# A helical minibinder for RimM

This site on ribosome maturation factor RimM from Terriglobus mixes hydrophobic side chains with acidic ones, spread over strands, loops and a little helix. A binder must displace water from this uneven surface while leaving its polar groups with partners.

Target sequence: MTQNSKEWVTLARVVRPQGRRGEVLCDLFTDFPDQFKDRPEVSLLTPGGLRTDGFVEDHWMPVGRSAGRIVLKLRGSESIQEAEDLGKSEVQIAADERVALDDQTYYVNDLIGCVLTDGETEIGTVDDMHFPQDPQGKRIETAAAIFVVTRANGDEVMIPFANDFVAKIDITAKRIEMQLPHGLVDMNG

Starting binder, 66 residues with two helices: HHYTEREIARMIIETLAEVIVDQLIVLKNMIEEGGAKDDKYIPKLKKAIRNSAKVLLKYLEEEAKQ

Predicted starting complex, target first:
Amino acid sequence: MTQNSKEWVTLARVVRPQGRRGEVLCDLFTDFPDQFKDRPEVSLLTPGGLRTDGFVEDHWMPVGRSAGRIVLKLRGSESIQEAEDLGKSEVQIAADERVALDDQTYYVNDLIGCVLTDGETEIGTVDDMHFPQDPQGKRIETAAAIFVVTRANGDEVMIPFANDFVAKIDITAKRIEMQLPHGLVDMNG
Amino acid sequence: HHYTEREIARMIIETLAEVIVDQLIVLKNMIEEGGAKDDKYIPKLKKAIRNSAKVLLKYLEEEAKQ
């Protein structure tokens, strides 16, 4: 039995309805709000503890006295009453489903299976990730994940996924281009 | 922006220091948790840490000559 319970990261918390078409004004708890555009699937936790699947259809950032907050349009919230029913819900993601890098966040499942290169040299395929955890077992969000990369010969190497070592991530092509210091990975011919 | 070779080396030193800390945290996590899956990765992570330390040492020694 693993010692880790599933951890959730709160990205936003619903404050009140916005407008008449089901949008909600939220307090924002992520530095990366553009993630809702690229990865709209979220988990909704009601104040009563009920968890349901959610989907962010659109978002925008208010100005003025609401600056620092976010407006979300969630699927299924189409009226003022439905937006009111979302009150105080938390919009969350699973901590182990996302990897933050610079101002981008990626799903773990999108990174698994990518071919990882160092410049033009193929290292292998990403099969797993390990995330540094603090003494309470909480993922340290600012720390680099460690990728398990399987080479063509079947060997597994562990590659630190540090921001400064990443040149490009192309989820559509399933490719991750690194720029690693010479000697960091043994590349036995 | 254009970086000099010294500026690049300094950035690599800083990044490797942070990387080694993160690698060590994961190693500690694996040792303390003791799961069977993690046991197979401990030697591989130790090798990765050795490689990171060797690269860092190379850069630190070169910096000291300047």

All structures and effects described here came from computational prediction, not from measurement. Each mutant was made from, and compared with, the best design up to that point, called the incumbent. Substitutions always refer to the binder.

## 1. L16Y, E33Q, K40E, N51S

This mutant was predicted to bind far worse and was dropped. In the starting binder, L16 on helix 1 lay against target F165, and N51 on helix 2 against target L184, while E33 and K40 only grazed the target. Tyrosine may have crowded the first contact, and glutamate at position 40 may have repelled target E156. The mutant could not be placed reliably, however, so the cause remained open.

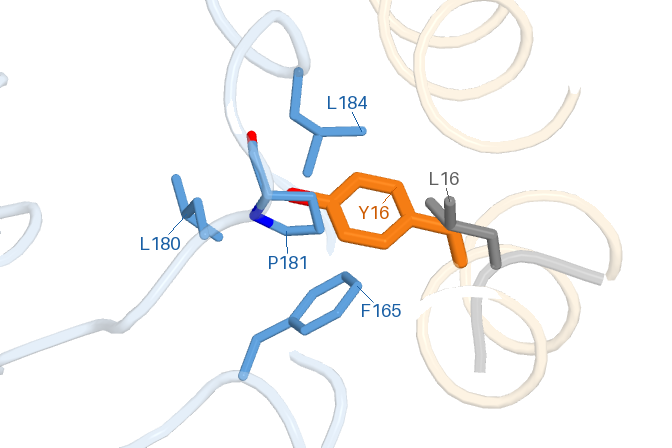
L16Y laid onto the earlier pose near target F165, L180, P181 and L184, with the old side chain gray, the new one orange and target residues blue. Throughout, dashed lines are the polar contacts of just the one model drawn; the description keeps to bonds found in a majority of the models.

## 2. E33S, K44F, S52N, V55Y

Computed binding went down sharply, and the incumbent stayed. Binder K44 had rested on target E156 and M158, and binder V55 on target G183, whereas the other two positions made only glancing contact. Aromatic rings might have fitted poorly in place of a flexible lysine and a compact valine, but no dependable pose emerged to test that idea.

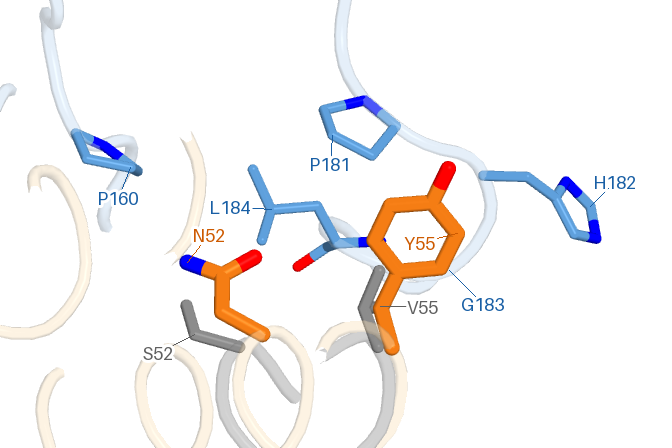
V55Y and S52N laid onto the earlier pose, near target P160, P181, H182, G183 and L184.

## 3. Q23M

This substitution was predicted to be helpful, and the mutant became the incumbent. Glutamine on helix 1 had hardly reached target I146 and P160, but methionine settled against both. Its flexible, nonpolar side chain probably covered this hydrophobic patch without the cost of burying an amide. Binder V26 also gained contact with target H130, while binder N51 lost touch with target L184.

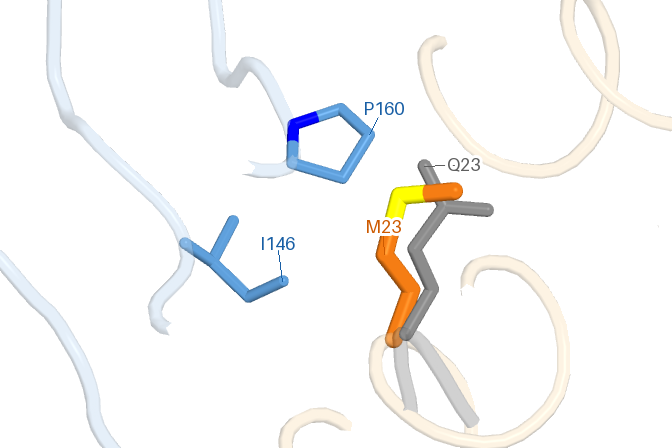
Q23M beside target I146 and P160.

## 4. I8K, N29Q, Y41L, S52A

Predicted binding was stronger, and all four substitutions were carried forward. Binder N29 had hydrogen-bonded to the backbone of target Q133. The longer glutamine kept that bond, added another to the backbone of target F131 and lay against target P132. On helix 2, L41 kept the tyrosine's contact with target V148 but gave up target H130.

Binder position 8 stayed clear of the target, and position 52 still only brushed target L184. Elsewhere, binder D22 gained target P132, binder N51 regained target L184 with a backbone hydrogen bond, and binder I25 lost target I140. The glutamine's extra reach was a plausible contributor, though no substitution was tested alone.

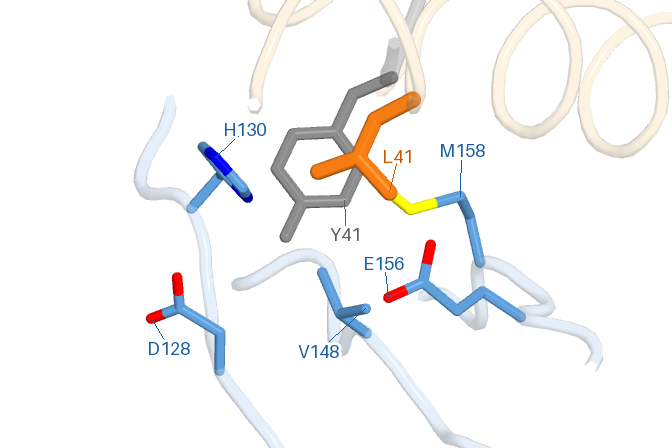
Y41L among target D128, H130, V148, E156 and M158.

## 5. D38N, K40R

The pair was expected to give a stronger binder and was adopted. K40 on helix 2 had made no lasting contact, whereas arginine formed a salt bridge with target E156. Binder position 38 only skimmed target H130 before and after. Arginine's longer reach and the removal of a negative charge near an acidic surface could both have helped.

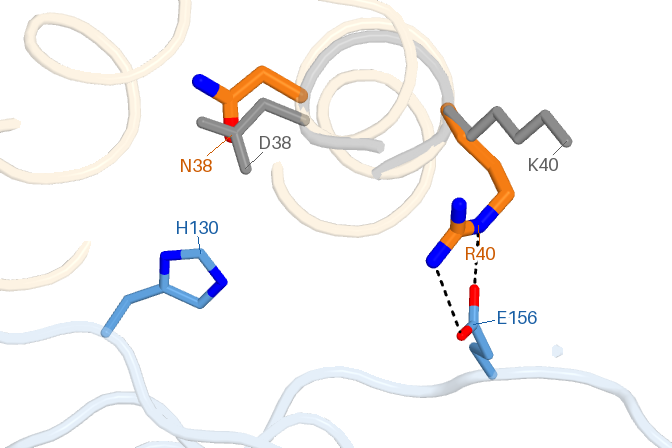
K40R and D38N with target E156 and H130.

## 6. D22L, L41Y, A52K, V55A

This mutant was predicted to bind much worse and was set aside. D22 on helix 1 had touched target P132 and A143 and hydrogen-bonded to the backbone of target A144, a bond that a leucine side chain cannot make. The other substitutions restored tyrosine beside target V148, put a charge near target L184 and shortened the side chain facing target G183. Without a trustworthy pose, their effects could not be separated.

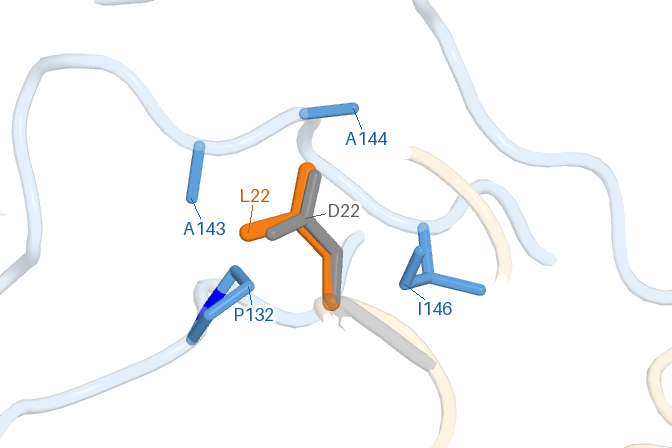
D22L laid onto the earlier pose near target P132, A143, A144 and I146.

## 7. V19T, K44I, L45I, A48N

Computed binding went down, so the incumbent was retained. On helix 1, T19 kept the valine's contact with target P160 but lost target F165. On helix 2, the three new residues all still touched target M158, with I44 adding target V157 and N48 bonding to the M158 backbone.

Binder N51 and K54 also made new contacts, with target V185 and M187 respectively, but binder K47 lost its salt bridge to target D186. That loss may have mattered, as may the three added β-branched residues, which tend to suit helices poorly.

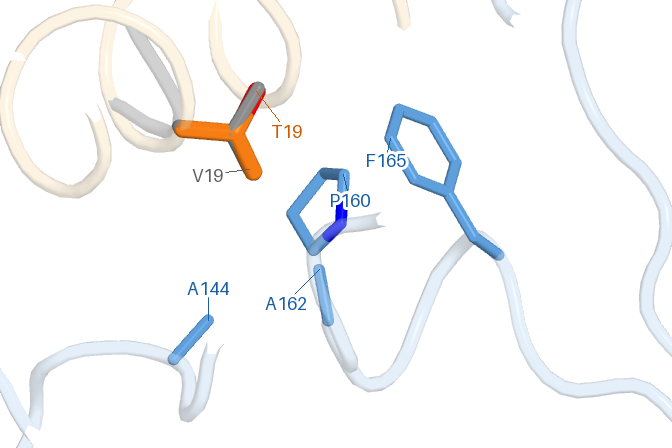
V19T near target A144, P160, A162 and F165.

## 8. Y3P

This substitution was predicted to be harmless but offered no gain, and it was not kept. Position 3 lay in the binder's N-terminal loop, where neither residue engaged the target. Proline was probably tolerated because it sat outside the helices.

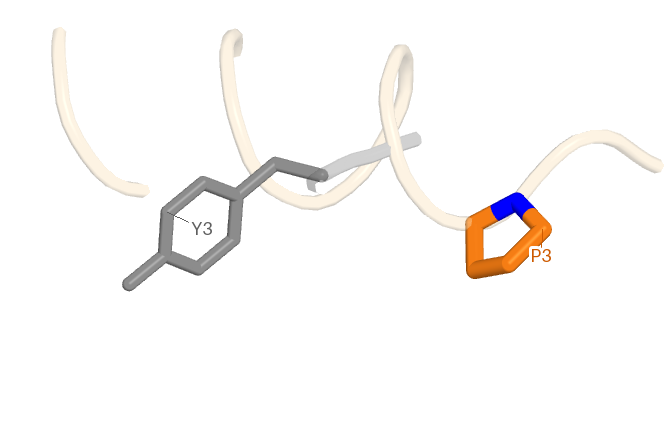
Y3P with the old binder laid onto the new pose and no target residue close enough to draw.

## 9. L16N, D22Y

Predicted binding was far weaker, and the mutant was rejected. Binder N16, like the leucine in the incumbent, only brushed target F165, P181 and L184. Binder Y22 lay against target P132, A143 and A144 but lacked the aspartate's backbone hydrogen bond.

The pose shifted, and helix 1 lost contacts along its length: I12 with target P181, V19 with target F165, and the bond from Q29 to target F131. A bulky ring replacing a short polar anchor could have displaced the helix, though L16N may have contributed.

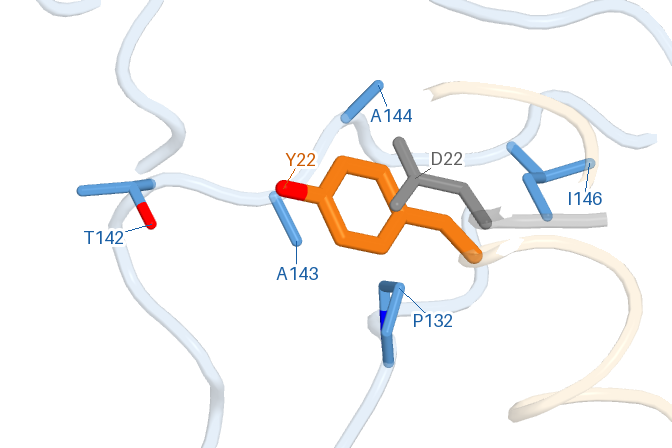
D22Y beside target P132, T142, A143, A144 and I146.

## 10. L16R, A48Y

These substitutions were predicted to be very harmful together, and neither was kept. Binder R16 pressed more closely on target F165 and P181 than leucine had, and binder Y48 reached target V157 as well as M158. Binder D22 and V55 gained contacts too, but I12 lost target P181 and T15 lost target F165. The larger side chains may have disturbed the seating of helix 1, and arginine put a charge against a nonpolar patch.

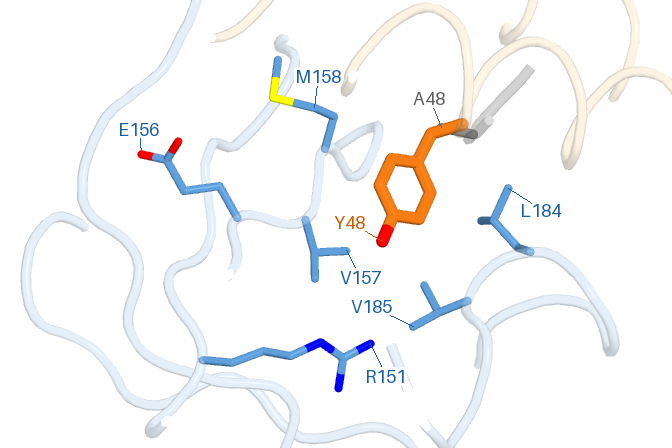
A48Y near target R151, E156, V157, M158, L184 and V185.

## 11. I31K

Computed binding was essentially unchanged, and the incumbent stood. Neither residue at this helix 1 position made a persistent target contact, which probably explained why a charge was tolerated.

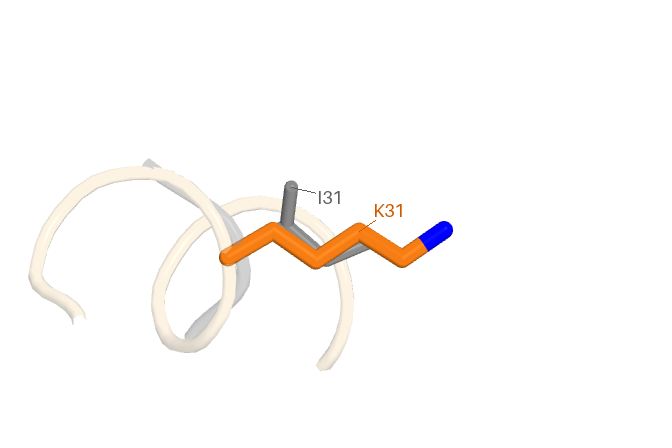
I31K, with no target residue close enough to draw.

## 12. D22R

The mutant was expected to be a much weaker binder and was discarded. Arginine still touched target P132 and A143, but the hydrogen bond to the target A144 backbone disappeared. Binder V19 also lost target F165, and binder K47 lost its salt bridge to target D186.

This single substitution showed that position 22 mattered in its own right. A short carboxylate can accept a hydrogen bond from a backbone NH, which arginine's side chain cannot. The same need would also fit the results with leucine and tyrosine.

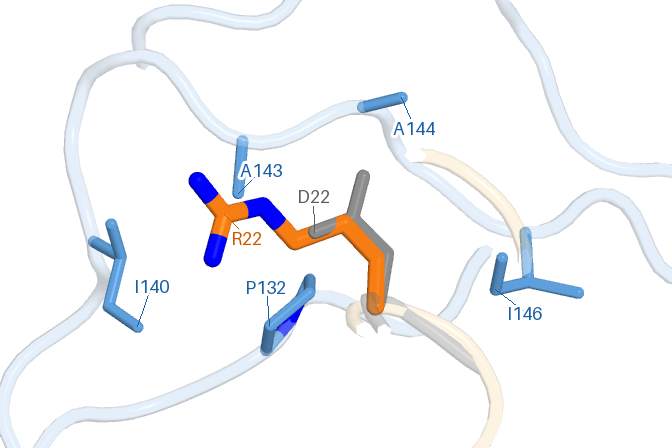
D22R near target P132, I140, A143, A144 and I146.

## 13. V19S, E33Q

Predicted binding stayed about level, and the pair was not adopted. Binder S19 kept target P160 and lost F165, while binder L16 moved onto target F165 and P181, perhaps compensating. Binder D22 also drew closer to target A144, and position 33 remained peripheral. The contact between V19 and target F165 thus looked dispensable, making its loss a poor explanation for mutant 7.

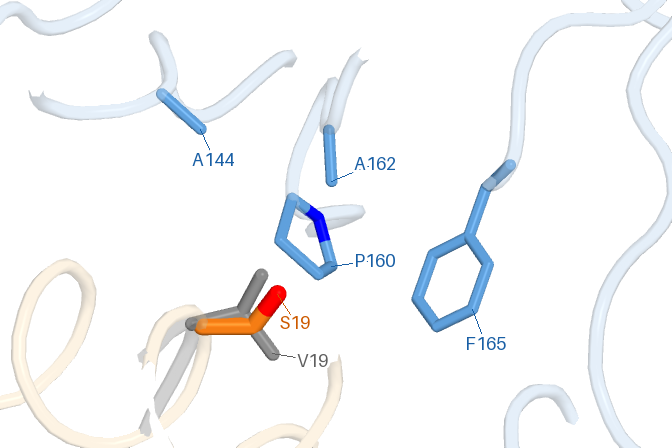
V19S near target A144, P160, A162 and F165.

## 14. L41V, N51R

This mutant was predicted to bind worse and was not carried forward. The shorter binder V41 touched target M158 instead of V148. Binder R51 kept contact with target L184 and formed a salt bridge with target D186, but binder K47 lost its own bridge to that aspartate. Arginine seemed merely to have replaced an existing ion pair, leaving little to offset the lost contact with target V148.

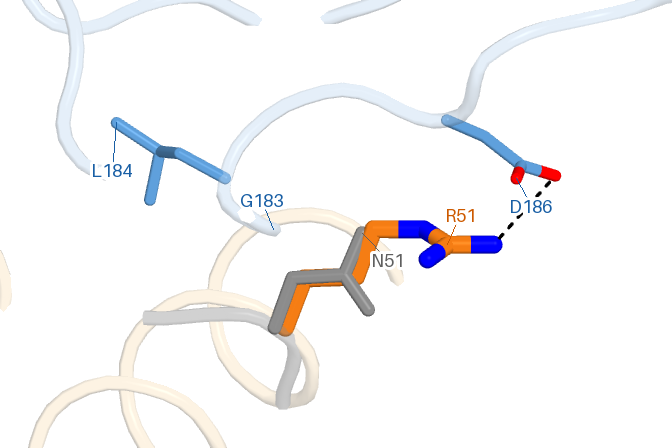
N51R beside target G183, L184 and D186.

## 15. H2P

The substitution was predicted to be neutral, and the incumbent remained. Neither residue reached the target from the binder's N-terminal loop. Binder I12 lost contact with target P181, at no evident cost.

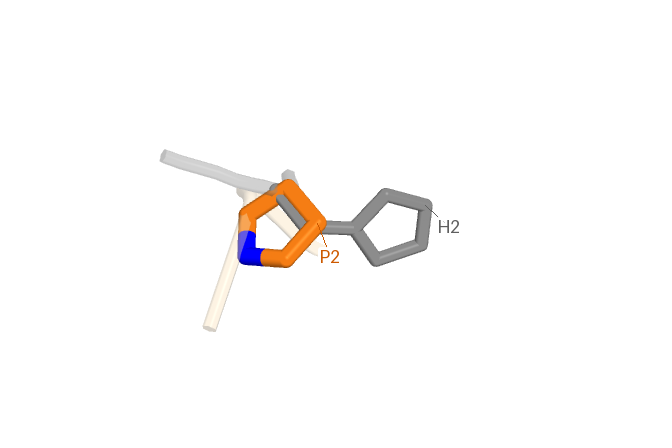
H2P, with no target residue close enough to draw.

## The resulting design

The best design was mutant 5, which carried I8K, Q23M, N29Q, D38N, K40R, Y41L and S52A. It was predicted to bind far better than the starting binder, with a confidently modelled interface.

Final sequence: HHYTEREKARMIIETLAEVIVDMLIVLKQMIEEGGAKNDRLIPKLKKAIRNAAKVLLKYLEEEAKQ

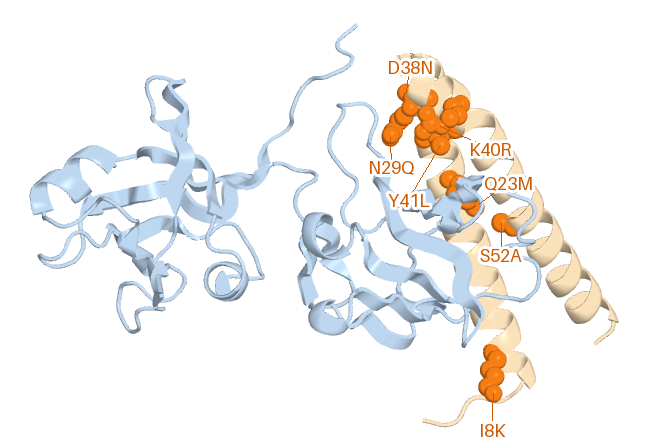
The whole final complex, with the target pale blue, the binder pale orange and side chains that differ from the start as orange spheres.

## What the predictions favored

On helix 1, the predictions favored a hydrophobic middle held by polar anchors. Binder M23 covered target I146 and P160, with V26 alongside on target H130, P132 and I146. Binder D22 bonded to the target A144 backbone, Q29 to the target F131 and Q133 backbone, and T15 to target D164. The clearest single-substitution evidence supported methionine at position 23 and aspartate at 22.

On helix 2, the favored design placed aliphatic L41, L45 and A48 over target V148 and M158, and compact V55 against target G183. Basic K37, R40 and K47 paired with target D128, E156 and D186, respectively.

The predictions argued most directly against replacing binder D22. Changes at binder positions 16, 44, 48, 51 and 55 also warranted caution, although they were only tested in combinations. Binder positions 2, 3, 19, 31 and 33 tolerated change, and extra contacts alone did not ensure stronger predicted binding.